# Side-chain changes in a minibinder against an abortive phage infection protein

The starting design was a helical minibinder of 73 residues that rested its first two helices against an abortive phage infection protein.

Target sequence: MLNKVSQINLAKILAEKFNEGDWQELFAVTDCEDVPEGLNQFYRHVHWDNPELKGVAIAAIESTLARDADNLSKIWALDNVQRFISIANTELFNEIKNIVNQNGQRNVSAAPVKNVNKNIYQALEDAEVLLKNNGPHRAYDRVHTALHASLRQMCANHGIATNSTNDNVPGLLFLITAHLKDLPDDGRNEDVFKMLRSSAAILHGINNLRNNYSMAHPTETLLNEADARFAINLVRSIMTYVDELL

Starting binder sequence: SDDEDETEEEKEERKNAKEMLKKLIKEIEESKSPEDAEDIFDFSKQIFEDNEFFDEVMKEILKALKKYIKENS

Predicted starting complex, target first:
Amino acid sequence: MLNKVSQINLAKILAEKFNEGDWQELFAVTDCEDVPEGLNQFYRHVHWDNPELKGVAIAAIESTLARDADNLSKIWALDNVQRFISIANTELFNEIKNIVNQNGQRNVSAAPVKNVNKNIYQALEDAEVLLKNNGPHRAYDRVHTALHASLRQMCANHGIATNSTNDNVPGLLFLITAHLKDLPDDGRNEDVFKMLRSSAAILHGINNLRNNYSMAHPTETLLNEADARFAINLVRSIMTYVDELL
Amino acid sequence: SDDEDETEEEKEERKNAKEMLKKLIKEIEESKSPEDAEDIFDFSKQIFEDNEFFDEVMKEILKALKKYIKENS
């Protein structure tokens, strides 16, 4: 995501500005504390400000970013990092800001869904890979199947009876919404239920794009990569929200 | 036609559809606005899209919607 020259420039800025505690925090929040241990005397170079620091910092940042695409966002959120970059390299600042903002719009790092098994998270990750390698239809199908299974599990976990008529995404969302009506109402319910119905309508529209073909290109469905990515992000948000409401 | 009468599976499917129909009609009747009632009608189409009783069910839900609009508009 961030190109190699930009990674080097980031590492040089951090090498100039970070003390030992700052680096420790960076590796802690990125779960990369083993990275400096694999480098020759990393923290000694930081402590003494040795000439070797820039080289080992470049290696450390490259390793950290290669391990997880979200690590850039975690580094970006560290104290003073945005300020250091904005002062040192405005072009780099804008580049990282755009990357992090796009990730924030599509892949919000929310707390894990507490009542949904790990399978929905795995399915969302699988869908990202399928989108890259196999196209939007395979990615969407993976997400839709996982959404359906997760909603079914939520109904089962909360004693919500299902049957063959309502065992589909809109039917299961309706049943969950009706179940929430039985909980204490603090004046929020009508708007919350409208949000859930609207979410189902959006998912239905995406499903229609998946199931219908282009008039101009009859061998191609109407579903594209942006639609599939939207579906992935929407499903993550809906599942997190619904799980918190139950 | 092997079977002019409903099978046990078809009877169960009809029962399930009627149960869901009752729930959807109740939601229309309890709606706070015509807009919400229309949203529930559209939601019903999504739920029953592939159901064998779609036409029968949607006819009844449409009746409920029309009654709601007449009484609340």
């Amino acid at each position: 995501m961030l190109n190699k020259v930009s990674q080097i420039n980031l590492a040089k800025i951090l090498a100039e500005k970070f003390n030992e505690g700052d680096w420790q925090e960076l590796f802690a929040v990125t779960d990369c504390e083993d990275v400096p241990e694999g480098l020759n005397q990393f923290y000694r170079h930081v402590h003494w400000d040795n000439p070797e620091l820039k080289g080992v910092a470049i290696a450390a940042i490259e390793s950290t970013l290669a391990r997880d695409a979200d690590n850039l966002s975690k580094i970006w959120a560290l104290d003073n990092v945005q300020r250091f970059i904005s002062i040192a390299n405005t072009e780099l600042f804008n580049e990282i800001k755009n990357i992090v903002n796009q990730n924030g719009q599509r892949n919000v790092s929310a707390a894990p869904v507490k009542n949904v098994n790990k399978n929905i998270y795995q399915a969302l990750e699988d869908a990202e890979v399928l989108l890259k390698n196999n196209g939007p239809h395979r990615a969407y199908d993976r997400v839709h199947t996982a959404l359906h299974a997760s909603l079914r599990q939520m109904c089962a976990n909360h004693g919500i009876a299902t049957n063959s008529t309502n065992d589909n995404v809109p039917g299961l969302l309706f049943l969950i919404t009706a179940h929430l009506k039985d909980l204490p109402d603090d004046g929020r319910n009508e708007d919350v239920f409208k949000m859930l119905r609207s979410s189902a309508a959006i998912l239905h529209g995406i499903n229609n794009l998946r199931n219908n073909y282009s008039m101009a290109h009859p061998t191609e469905t109407l579903l594209n990569e942006a639609d599939a990515r939207f579906a992935i992000n929407l499903v993550r948000s809906i599942m997190t929200y619904v799980d918190e409401l139950l | 036609s092997d079977d002019e009468d409903e099978t046990e599976e078809e009877k169960e499917e009809r029962k399930n559809a009627k149960e869901m129909l009752k729930k959807l009609i109740k939601e229309i009747e309890e709606s706070k606005s015509p807009e919400d009632a229309e949203d529930i009608f559209d939601f019903s189409k999504q739920i029953f899209e592939d159901n064998e009783f779609f036409d029968e069910v949607m006819k009844e839900i449409l009746k409920a919607l029309k009654k709601y609009i007449k009484e609340n508009s």

All structures and binding changes described here were computed, not observed. Residues numbered above 160 belong to the target, and the rest to the binder.

Helix 1 ran from the target loop around N163, S164 and T165, past F174, to K181. Helix 2 set F43 and I47 against P170 and F174, while its acidic residues paired with K194 and R197. Each mutant was built on and compared with the best design so far, called the parent sequence.

## E27->W/D36->Y

With E27->W/D36->Y, the binder's engagement with the target was predicted to be severely impaired. W27 spread across F174, A178 and F193 but gave up the salt bridge to K181, and Y36 lost those to K194 and R197. The added packing apparently could not compensate for removing both acids from this basic surface.

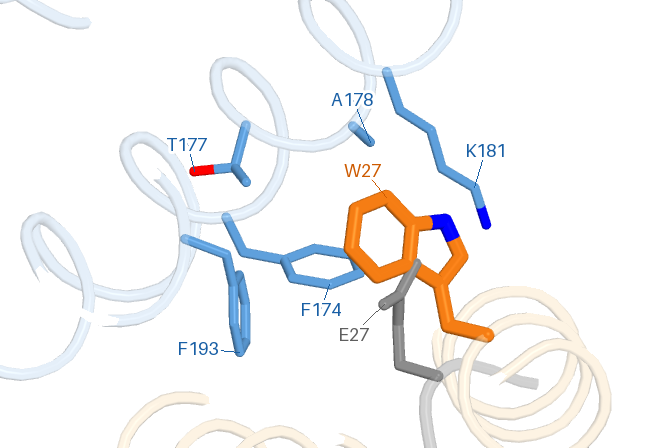
E27->W is shown with the old side chain gray, the new one orange, and target residues F174, T177, A178, K181 and F193 blue. These views use one predicted model apiece and draw its polar contacts as dashes; only those that persist from model to model count as bonds in the text.

## E35->W/F48->H

In the E35->W/F48->H mutant, modelled binding was far weaker than in the parent sequence. W35 found no lasting partner, and H48 only grazed T165, against which the phenylalanine had rested. Polar links to S164, K181 and R197 also disappeared, and neither change could be blamed alone.

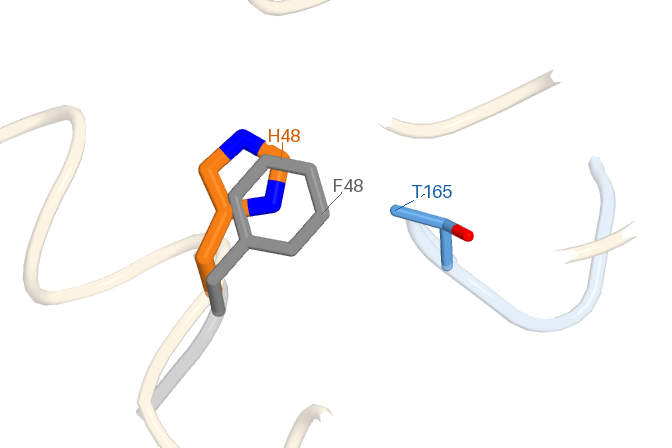
F48->H is shown beside target residue T165.

## E27->Q/F43->Y

The computed outcome of E27->Q/F43->Y was a complex of about the same stability. Q27 replaced the salt bridge to K181 with a hydrogen bond, while Y43 kept its packing and bonded to the P170 backbone. Salt bridges lost by E30 and D36 may have offset any gain. The parent sequence stood.

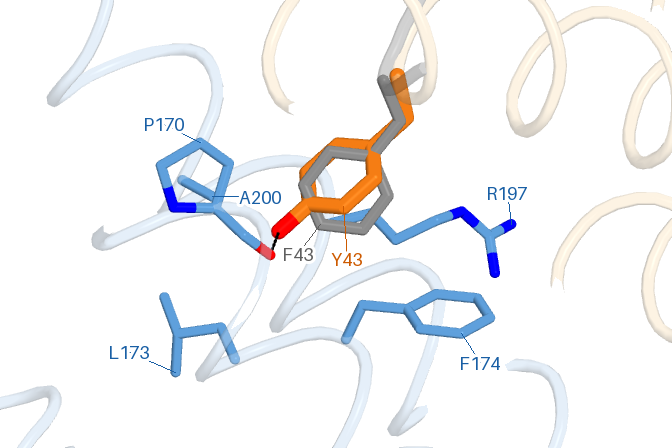
F43->Y is shown among target residues P170, L173, F174, R197 and A200.

## K23->L/Q46->L

The K23->L/Q46->L changes boosted predicted affinity. L23 lay on F174 as the lysine had, and L46 added A201 to the existing contacts with P170 and H204. Leucine probably suited these largely nonpolar patches because it is easier to bury than a charged or amide side chain. Both changes entered the parent sequence, their separate contributions unresolved.

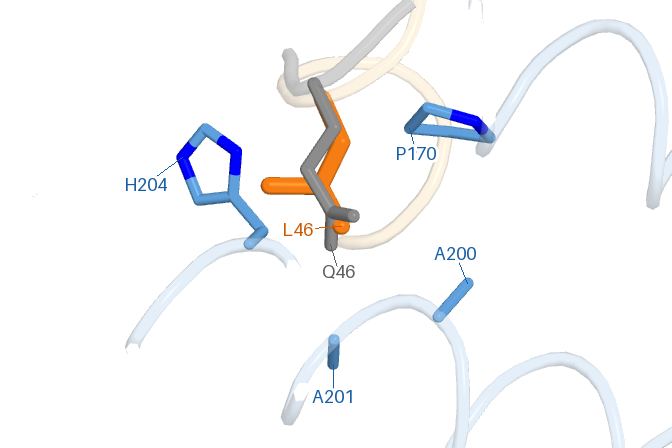
Q46->L is shown with target residues P170, A200, A201 and H204.

## M20->K/F41->Y

On taking M20->K/F41->Y, the binder was expected to engage the target far less well. M20 had touched T165, N166, F174 and L175, whereas K20 formed only a salt bridge with D167. N16 and A17 lost their hydrogen bonds to the target loop. Position 41 had no stable target contact before or after, so its role remained unclear.

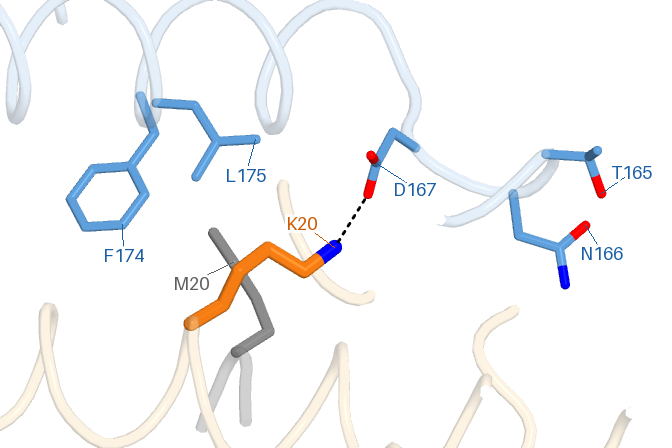
M20->K is shown with target residues T165, N166, D167, F174 and L175.

## K15->A/E27->M

The K15->A/E27->M mutant was predicted to bind more weakly than the parent sequence. Position 15 stayed out of the interface, while M27 gained A178 but lost the salt bridge to K181. This suggested that a polar partner for K181 mattered more than extra packing, although an indirect effect of A15 was possible.

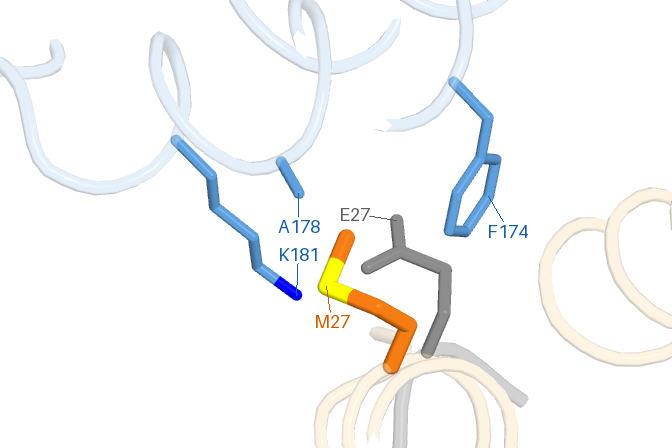
E27->M is shown beside target residues F174, A178 and K181.

## N16->Q/L24->M

Introducing N16->Q/L24->M left the modelled complex about as stable as before. Q16 preserved the hydrogen bonds to N163 and S164 and added one to the S164 backbone, and M24 took over the leucine's contact with F174. Both changes conserved the original chemistry, and neither was carried forward.

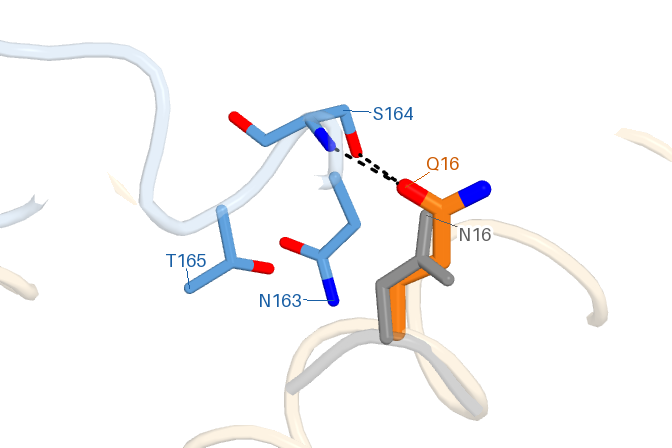
N16->Q is shown against target residues N163, S164 and T165.

## E13->K/L23->R

The E13->K/L23->R changes compromised predicted affinity. K13 lost the glutamate's hydrogen bond to S164, and M20 slipped off T165. R23 still lay against F174 but put a charge where leucine had offered a nonpolar surface. Either change could have caused the decline.

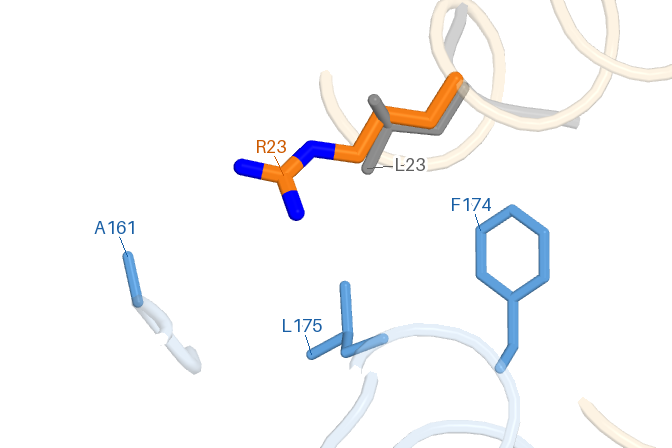
L23->R is shown near target residues A161, F174 and L175.

## A17->L/F48->Y

With A17->L/F48->Y, computed engagement fell sharply. L17 pressed on T165 in place of the alanine's backbone hydrogen bond, Y48 and M20 lost contact with T165, and N16 lost its bonds to N163 and S164. A larger side chain at position 17 may have pushed the target loop away.

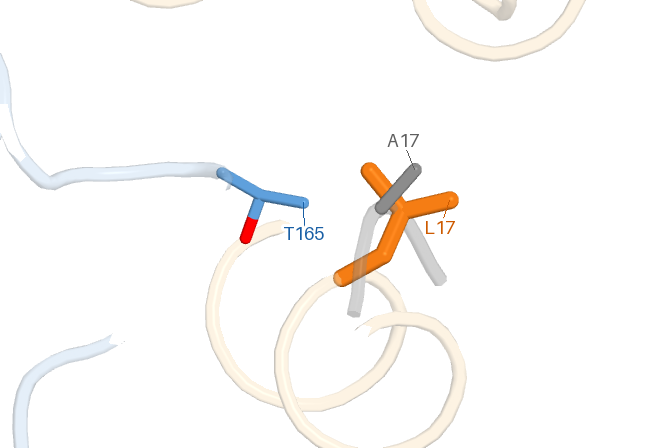
A17->L is shown next to target residue T165.

## L23->Y/E27->W

In the L23->Y/E27->W mutant, predicted binding was weaker than in the parent sequence. Y23 kept the contact with F174, and W27 reached A178 and F193 at the expense of the K181 salt bridge. Once more, broader packing at position 27 seemed a poor substitute for a polar interaction.

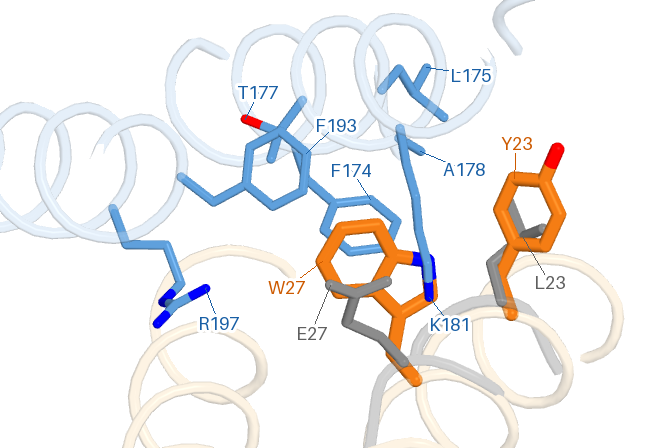
L23->Y and E27->W are shown with target residues including F174, A178, K181 and F193.

## E13->S/N16->M

The modelled effect of E13->S/N16->M was to destabilize the complex. S13 no longer bonded to S164, and M16 touched N163 without the asparagine's hydrogen bonds. A17 and M20 also let go of T165, so the loop probably suffered from losing polar partners without replacement.

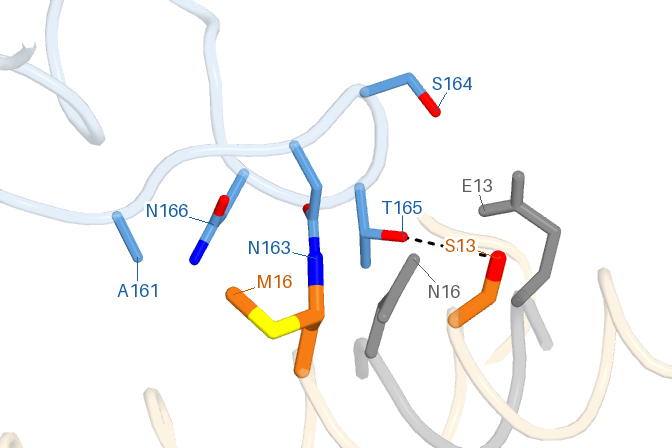
E13->S and N16->M are shown with target residues A161, N163, S164, T165 and N166.

## D5->G/F54->Y

The D5->G/F54->Y changes largely spared predicted affinity. Position 5 lay in a loop and position 54 in helix 3, and neither made lasting contact with the target in either form. The parent sequence was retained.

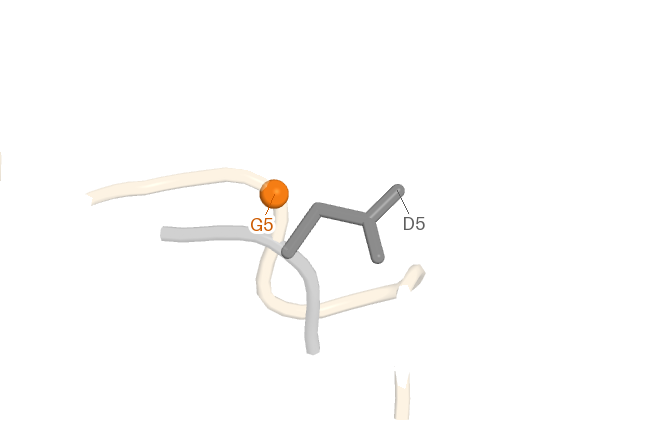
D5->G is shown with no target residue near enough to be drawn.

## E30->M/I47->L

Given E30->M/I47->L, the binder was expected to engage the target less well. E30 had only brushed K181, and M30 held no contact. I47 had fitted against P170, G171 and F174, with a backbone hydrogen bond to N168, whereas L47 merely skimmed T165 and G171. Losing the isoleucine's shape was thus the likelier cause.

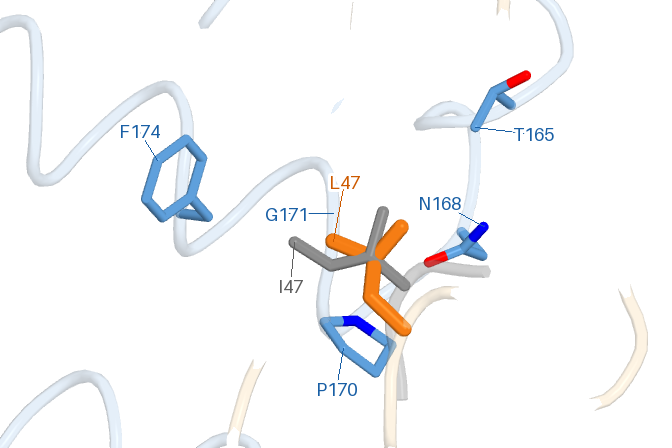
I47->L is shown among target residues T165, N168, P170, G171 and F174.

## L46->Y/F48->Y

In the L46->Y/F48->Y mutant, computed binding was about as strong as in the parent sequence, which was kept. Y46 maintained contact with P170, A201 and H204, Y48 stayed on T165, and D36 and D39 gained salt bridges to R197. The tolerance of Y48 here pointed to L17 as the main liability in A17->L/F48->Y.

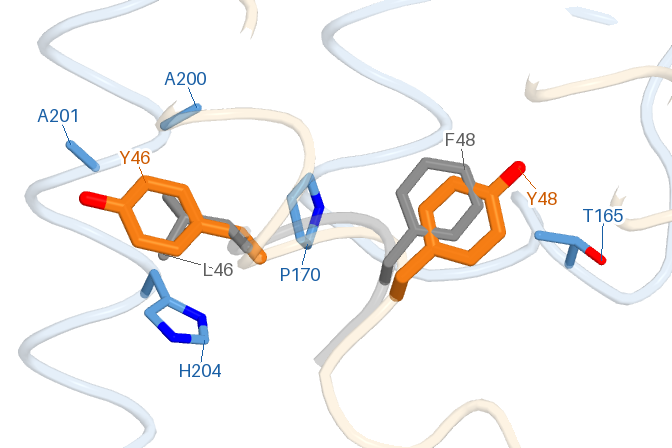
L46->Y and F48->Y are shown with target residues T165, P170, A200, A201 and H204.

## A17->H/M20->Y

Introducing A17->H/M20->Y greatly destabilized the predicted complex. H17 lost the backbone hydrogen bond to T165, and Y20 exchanged T165 and N166 for D167 and G171, bonding to the latter's backbone. F48 also left T165. The result again suggested that there was little room for bulk beside this loop.

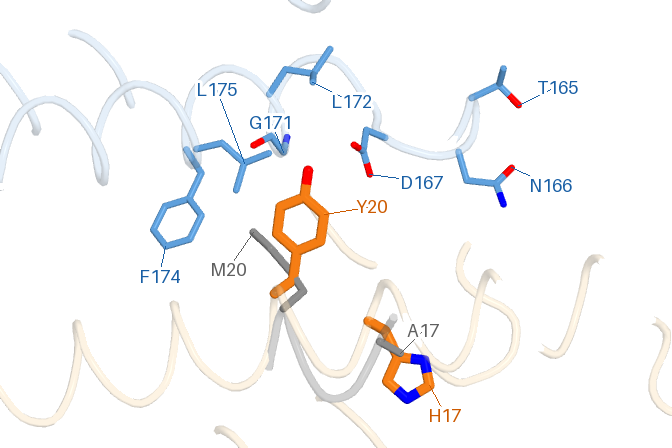
A17->H and M20->Y are shown with target residues including T165, D167, G171, F174 and L175.

## E19->Y/M20->K

The E19->Y/M20->K changes raised predicted affinity, and both were kept. E19 had scarcely reached N163, but Y19 settled on L175. K20 gave up the methionine's other contacts, stayed on L175 and formed a salt bridge with D167. Hydrogen bonds to N163 and S164 were lost as E13 shifted to T165 and N166. Because K20 had fared badly alongside Y41, its value apparently depended on context: Y19 may have supplied missing packing, or Y41 may have been harmful itself.

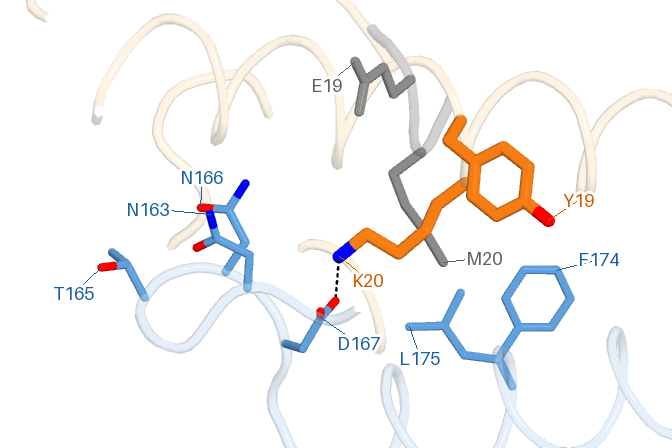
E19->Y and M20->K are shown with target residues N163, T165, N166, D167, F174 and L175.

## E19->Y/M20->K/K23->L/Q46->L and the target's preferences

The best design carried E19->Y/M20->K/K23->L/Q46->L. It was predicted to bind far better than the starting design, and its interface was modelled with confidence.

Final binder sequence: SDDEDETEEEKEERKNAKYKLKLLIKEIEESKSPEDAEDIFDFSKLIFEDNEFFDEVMKEILKALKKYIKENS

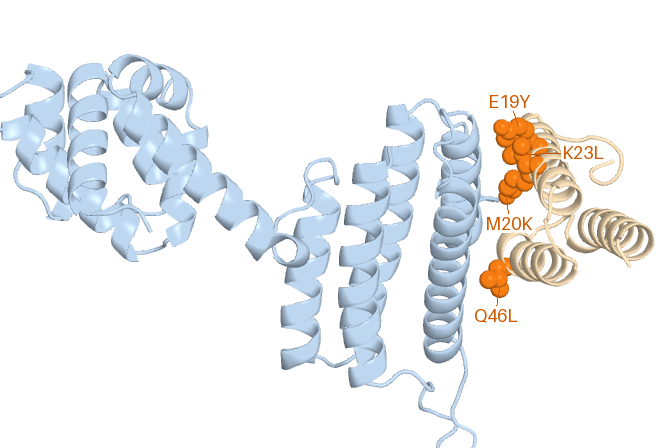
The final complex is shown with the target pale blue, the binder pale orange and the changed side chains as orange spheres.

The predictions favored a nonpolar center, with binder residues L23, L24, F43 and I47 around target F174, L46 across P170, A201 and H204, and Y19 on L175. Methionine at position 24 and tyrosine at 43 or 46 appeared acceptable, whereas position 47 seemed to need the shape of isoleucine.

Around that center they favored complementary polar side chains: E27 against K181, D36 against K194, and K20, accompanied by Y19, against D167. E13 and N16 supplied hydrogen bonds to the target loop, ultimately at N166 and D167, so having polar partners there seemed to matter more than their exact arrangement.

The predictions argued against enlarging A17, placing hydrophobic residues at position 27, or removing hydrogen bonds to the loop without replacing them. Since every mutant combined changes, these preferences for single positions remained inferences.